A minibinder against the small subunit of exodeoxyribonuclease 7

The target is the exodeoxyribonuclease 7 small subunit from Candidatus Uhrbacteria bacterium.

Target sequence: MTKRKTTFAEAFGELEAIARWFERDAVDIEEGLEKFERGMALAKELRQRLTDAEVRIQKIEERFAPPESPDRADCDPTTTEPPSF

Starting binder sequence: SPEELARRIVRLIIKIGRKLIRAIIKKSGGNNPEADRLILNILEGIAEVARDRGFSEDEIRRIISDIIRDIEELKAAQ

The two are predicted to dock like this:
Amino acid sequence: MTKRKTTFAEAFGELEAIARWFERDAVDIEEGLEKFERGMALAKELRQRLTDAEVRIQKIEERFAPPESPDRADCDPTTTEPPSF
Amino acid sequence: SPEELARRIVRLIIKIGRKLIRAIIKKSGGNNPEADRLILNILEGIAEVARDRGFSEDEIRRIISDIIRDIEELKAAQ
């Protein structure tokens, strides 16, 4: 239990709750600093989880996507010879 | 999409940081070196988060310049 990580949804929701907490009229500086530091920690954790997801998506796309953007386009200059002026 | 969520996170940190900076300026009265150091640390934190998300240095500079402009306006209103 002491090592359970927050889920992505919980971490993102906590960051949003911190932003909402700052909507109050009077912000205590010590509480605000603590909340900002927590927000920074949450942002770093969420960033790592998003980076890991992006890497997985890129690897899936590389496995299943054909060679794109075709440098095979250099196979045929005649397609691009419209204006011979 | 992960890219959209990354931008949302950066916007939340900017929002949090701007509100905290405003509170610091209101308490300090606008001309306090200790408050200025704390504000600079918050700005550095914002820039670090944006840089870690792949924001360009130009984008980061624009974000920070906008916040500094708000700081100057708020200090002038004190």

All structures and binding changes here are computed rather than measured, and reflect how a model judges each variant's interface.

The first variant combines R8->W and L20->K. Binder R8 lies against target F12 and forms a salt bridge with E16, while binder L20 nestles among target F22, G32, L33 and F36. Predicted binding is far weaker than for the starting design, and the model finds no dependable placement for the binder. Burying a charged lysine among nonpolar groups is a likely cost, though the replacement of R8 may also contribute.

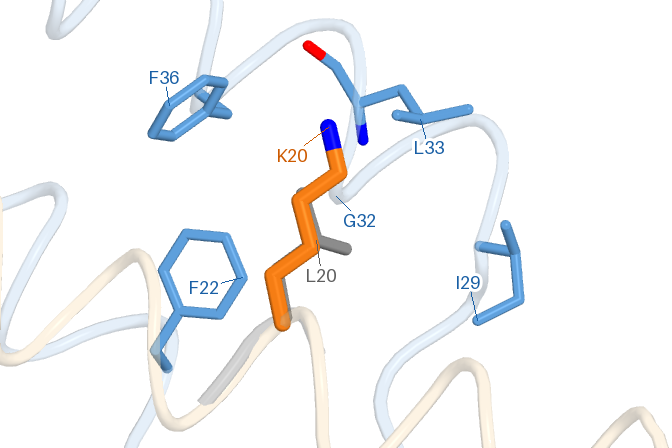
L20->K, superposed on the earlier pose near target F22, L33 and F36, with the old side chain gray, the new one orange and target residues blue. Only one of the repeated predictions is pictured each time, with dashes for its possible hydrogen bonds; only those that persist from model to model count as bonds in the text.

L5->A shortens a leucine in the binder's first helix that touches target F8 and L50. Predicted binding is essentially unchanged, and the starting design remains the running best. Alanine keeps L50 but loses F8, suggesting that leucine's contact with that ring is worth little.

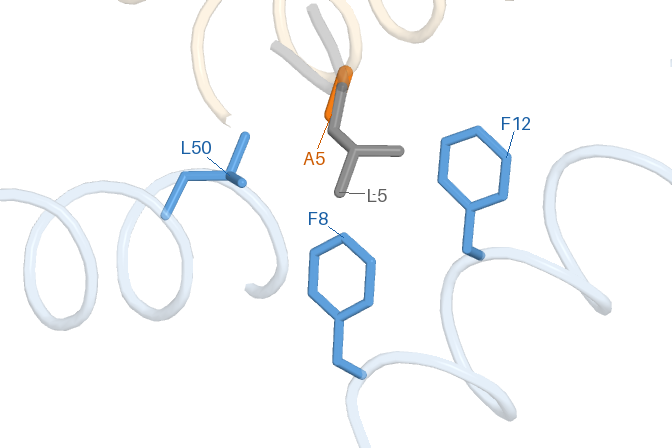
L5->A beside target F8, F12 and L50.

The next pair is L12->P and L20->R. Binder L12 rests on target F12, L15 and E16, and L20 fills the nonpolar site between target F22 and F36. The variant comes out far behind in the prediction, with no reliable pose. Either replacement could be responsible: proline interrupts a helix's backbone hydrogen bonding, and arginine again brings charge to a hydrophobic site.

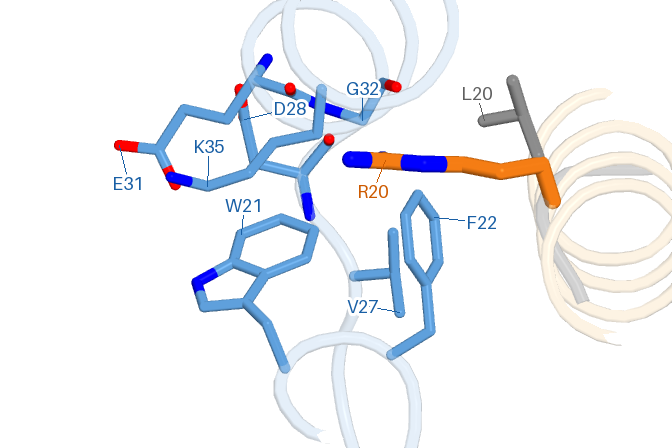
L20->R, superposed on the earlier pose, with target W21, F22, V27 and G32 among the residues drawn.

R8->H and K15->E alter the binder residues that form salt bridges with target E16 and E23, respectively. The variant scores level with the running best and is not kept. H8 still touches target F12, but both bridges vanish and E15 sits near the like charge of E23. Binder I46 gains contact with target F36. Unless that compensates, the two bridges appear dispensable, as ion pairs exposed to water often are.

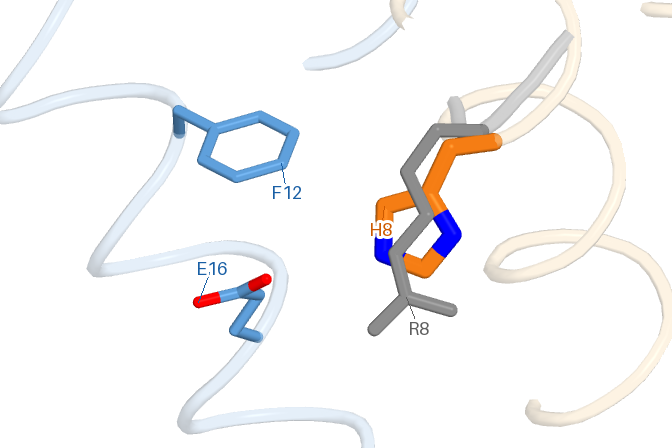
R8->H beside target F12 and E16.

L5->Y is paired with I42->R, replacing the binder's leucine against target F8 and L50 and a second-helix isoleucine against target F36. The pair is computed to be favorable and becomes the running best. Y5 reaches target F12 as well as F8 and L50. R42 retains F36 and adds target L33, which binder L38 no longer touches. A ring joining two phenylalanines is a plausible source of the gain, but this variant cannot separate the replacements.

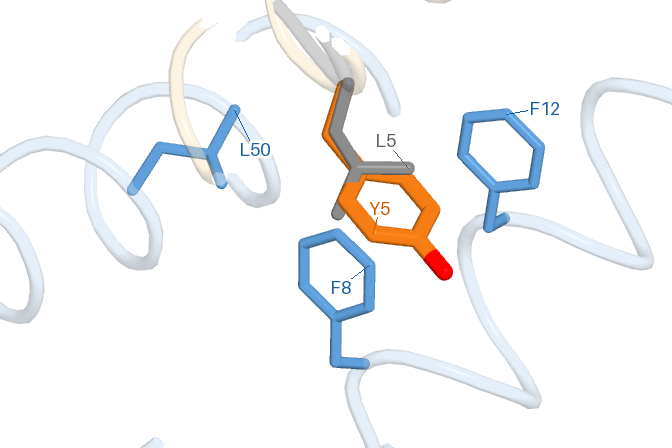
L5->Y among target F8, F12 and L50.

E3->M changes a binder residue with no lasting target contact, and R42->Y changes the arginine lying on target L33 and F36. The result is a much poorer predicted binder, whose position on the target is uncertain. A rigid ring may fit badly at 42, or losing E3 may affect the binder's own helix; there are no trustworthy contacts to decide between them.

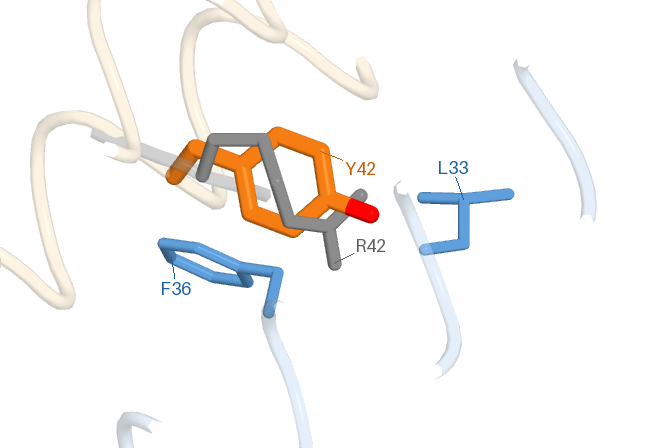
R42->Y near target L33 and F36.

R42->T replaces the same binder arginine on its own. The prediction hardly moves, and R42 stays. Threonine keeps target F36, while binder L38 resumes contact with target L33. Arginine therefore seems unnecessary here, which points toward Y5 as the source of the earlier gain.

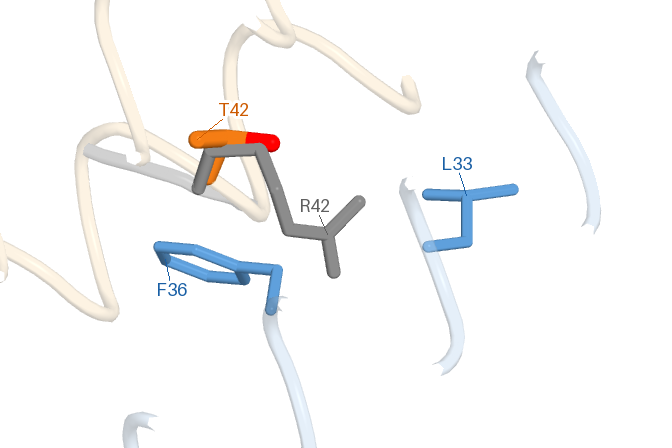
R42->T near target L33 and F36.

K19->R and G45->N come next. Binder K19 leans on target F22, and binder G45 only grazes target M40. Predicted binding is stronger, and both replacements enter the running best. R19 hydrogen-bonds to the backbone of F22 and lies against F22 and E23, while N45 reaches F36 and M40. Binder K15 also settles against target E23. Arginine's broad hydrogen-bonding tip and the filling of space beside glycine could each help.

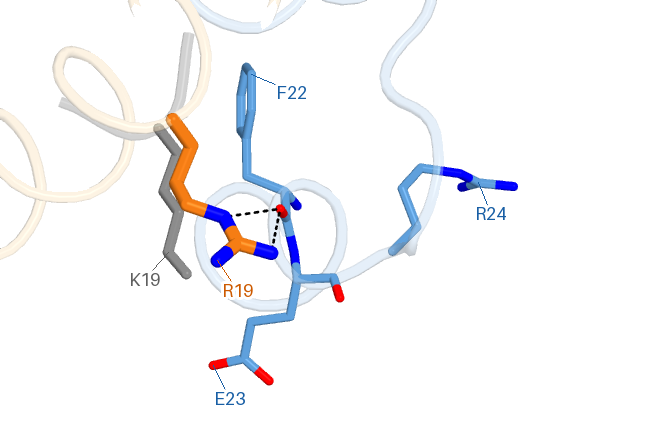
K19->R beside target F22, E23 and R24.

R19->N and N45->G revisit those binder positions, which now engage target F22 and E23, and F36 and M40, respectively. This variant scores below the running best. N19 touches F22 without the backbone hydrogen bond or the E23 contact, and G45 again scarcely reaches M40. Side-chain reach probably matters at one or both sites.

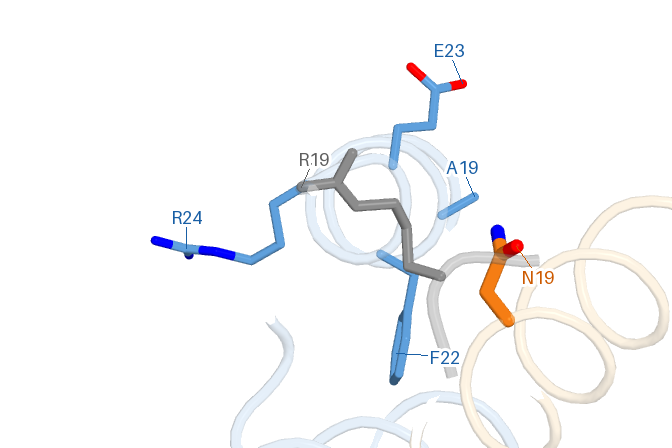
R19->N near target A19, F22, E23 and R24.

I16->P is combined with E48->A. Binder I16 sits among target I18, A19, F22 and F36, whereas binder E48 just brushes target M40 in the running best. The pair is computed to be strongly unfavorable. P16 loses I18, and A48 makes no persistent contact. Binder P2, L20 and N45 also lose target E54, F22 and F36, respectively. Such scattered losses would fit a proline distorting the first helix, although its effect is not isolated.

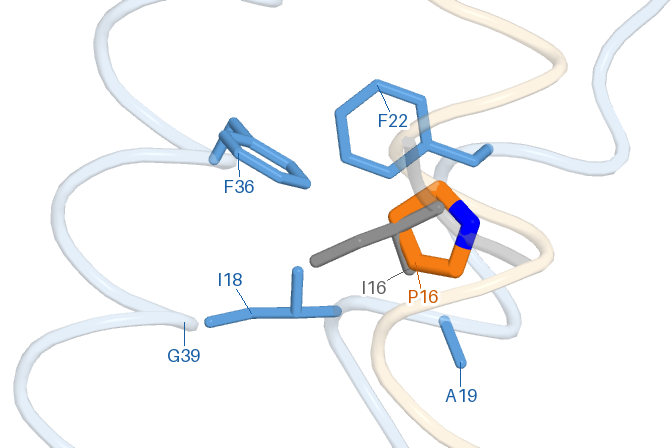
I16->P among target I18, A19, F22 and F36.

I9->S and K15->R replace a binder isoleucine set against target F12, A43 and L46 and the lysine paired with target E23. The variant falls far behind in the prediction. S9 retains only a glancing contact with F12. R15 preserves the salt bridge but loses the close fit against E23, and binder R42 leaves target L33. Since position 15 tolerated charge reversal in an earlier pair, the emptied hydrophobic site at 9 is the likelier cause.

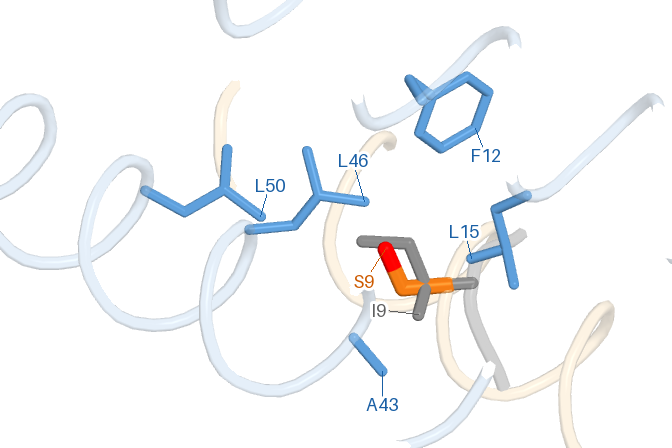
I9->S near target F12, A43 and L46.

In the following variant, I13->S accompanies R53->K. Binder I13 covers target G39, M40 and A43. Binder R53 hydrogen-bonds to the backbone of target A43 and lies against target R47, despite their shared charge. Predicted binding is much weaker. S13 keeps only M40, and K53 stays against R47 without the hydrogen bond. Serine probably leaves the shallow surface over G39 and A43 unfilled, though lysine may share the cost.

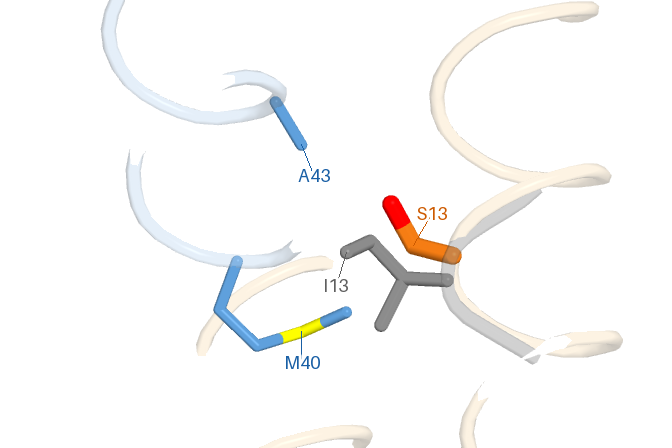
I13->S near target M40 and A43, with the old binder superposed on the new pose.

R53->N alone replaces that binder arginine beside target A43 and R47. The variant comes out ahead in the prediction and becomes the running best. N53 gives up the bond to A43 but hydrogen-bonds to R47, while binder R42 loses target L33. Exchanging charge repulsion for a neutral hydrogen-bond partner likely explains the gain. It also suggests that losing the A43 bond was not the main trouble in the preceding variant.

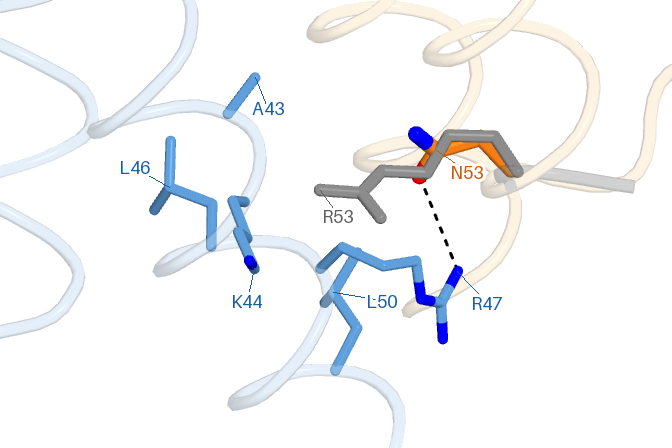
R53->N near target A43, K44, L46 and R47.

P2->K and G17->M alter the binder's proline against target E54 and a glycine that barely meets target F36. The variant scores far below the running best. Yet K2 adds a salt bridge to E54, and M17 rests on F36. Elsewhere, binder R19 loses its backbone bond to target F22, and binder V49 loses target A43. Methionine may wedge the surfaces apart where glycine allows close approach, though K2 cannot be excluded.

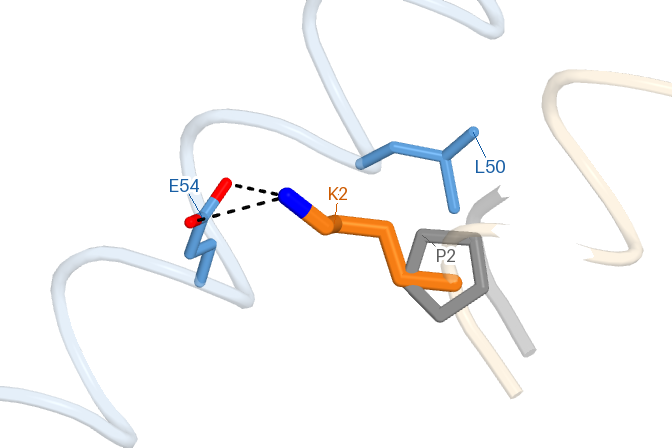
P2->K beside target L50 and E54.

P2->I comes with R42->I. Binder P2 touches target E54, and binder R42 now lies on target F36 and forms a salt bridge with E37. Predicted binding is about the same, so neither is adopted. I2 adds target L50 and A53, while I42 keeps F36 without the bridge. Either these differences offset each other or both are minor.

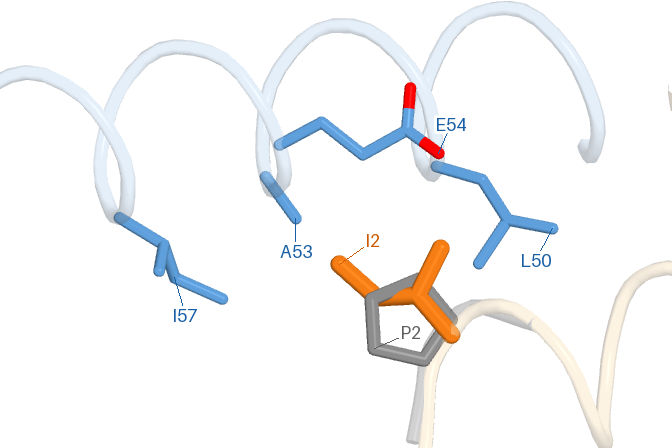
P2->I near target L50, A53 and E54.

Y5->E and A6->I change the binder's tyrosine among target F8, F12 and L50 and an alanine only lightly touching target R47 and L50. This is a poorer predicted binder. E5 loses F12, and I6 lies on L50. Binder R42 regains target L33, but binder R19 loses its bond to target F22 and binder V49 loses target A43. A carboxylate probably suits this nonpolar patch less than a ring does, and extra bulk at 6 may also shift the binder.

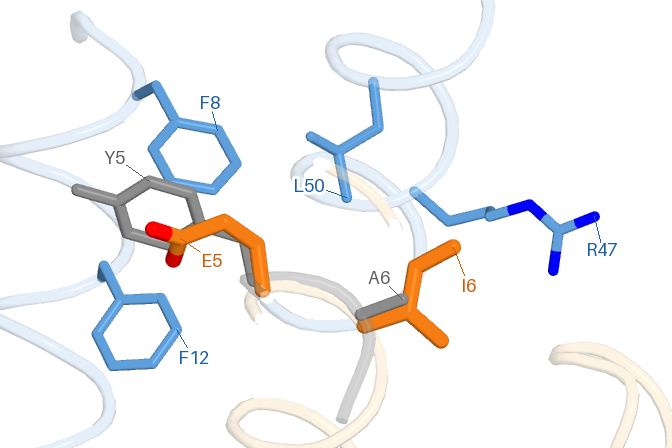
Y5->E and A6->I near target F8, F12, R47 and L50.

I24->L exchanges the binder residue touching target I29, while N41->A changes one with no stable target contact. The variant scores about even with the running best and is set aside. L24 keeps I29 and A41 remains unengaged, so either branched hydrophobic side chain appears adequate at 24.

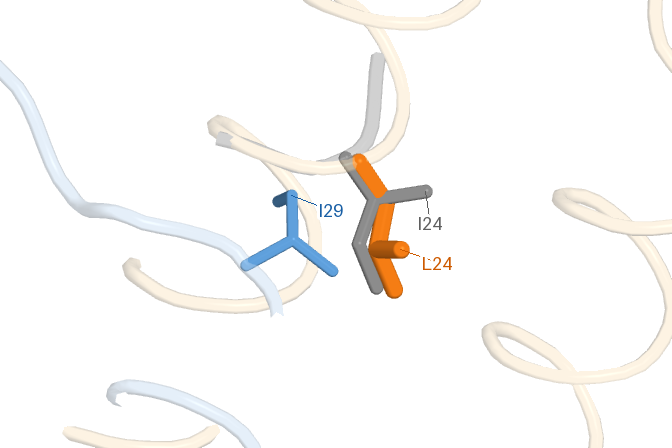
I24->L beside target I29.

P2->I returns with I13->M, replacing the binder residues against target E54 and against G39, M40 and A43. There is no appreciable change in predicted binding, and the running best stands. I2 adds target L50, and M13 keeps the isoleucine's partners while reaching target F36. Position 13 seems to need nonpolar bulk more than one exact shape.

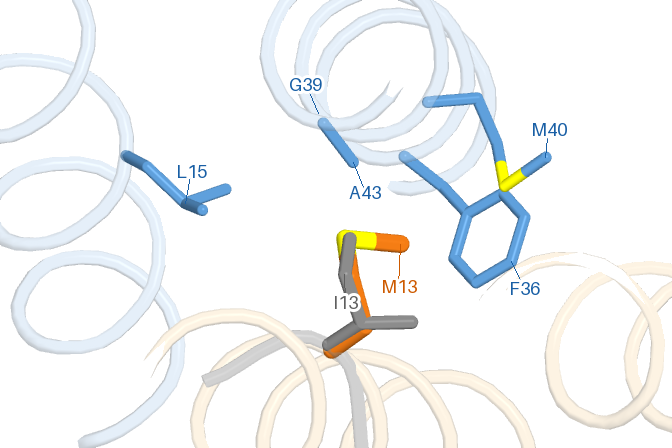
I13->M among target F36, G39, M40 and A43.

The best design overall carries L5->Y, K19->R, I42->R, G45->N and R53->N. Its predicted binding is far stronger than that of the starting design, and its interface is modelled with confidence.

Final binder sequence: SPEEYARRIVRLIIKIGRRLIRAIIKKSGGNNPEADRLILNRLENIAEVARDNGFSEDEIRRIISDIIRDIEELKAAQ

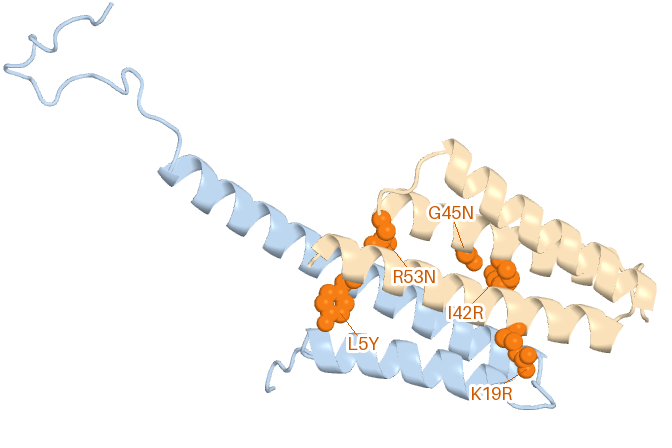
The final complex, with the target pale blue, the binder pale orange and side chains that differ from the start as orange spheres.

The predictions favor an unbroken first helix that lays binder I9, L12, I13, I16 and L20 along the target's hydrophobic face, from F12 and L46 to F22 and F36. Methionine also serves at 13. Variants with serine at 9 or 13, proline at 12 or 16, or positive charge at 20 are all computed to be much poorer, although each carries a second replacement.

Around this core, the predictions favor an aromatic residue at binder position 5 against target F8, F12 and L50, and R19 together with N45, reaching the target's F22 backbone and its F36 and M40. The most direct evidence is for neutral asparagine in place of arginine at binder position 53, facing target R47. Binder position 42 accepts arginine, threonine or isoleucine, while tyrosine there, bulk at 17 and negative charge at 5 are suspect. Salt bridges at binder positions 8 and 15 appear optional, and additional contacts alone do not ensure stronger predicted binding.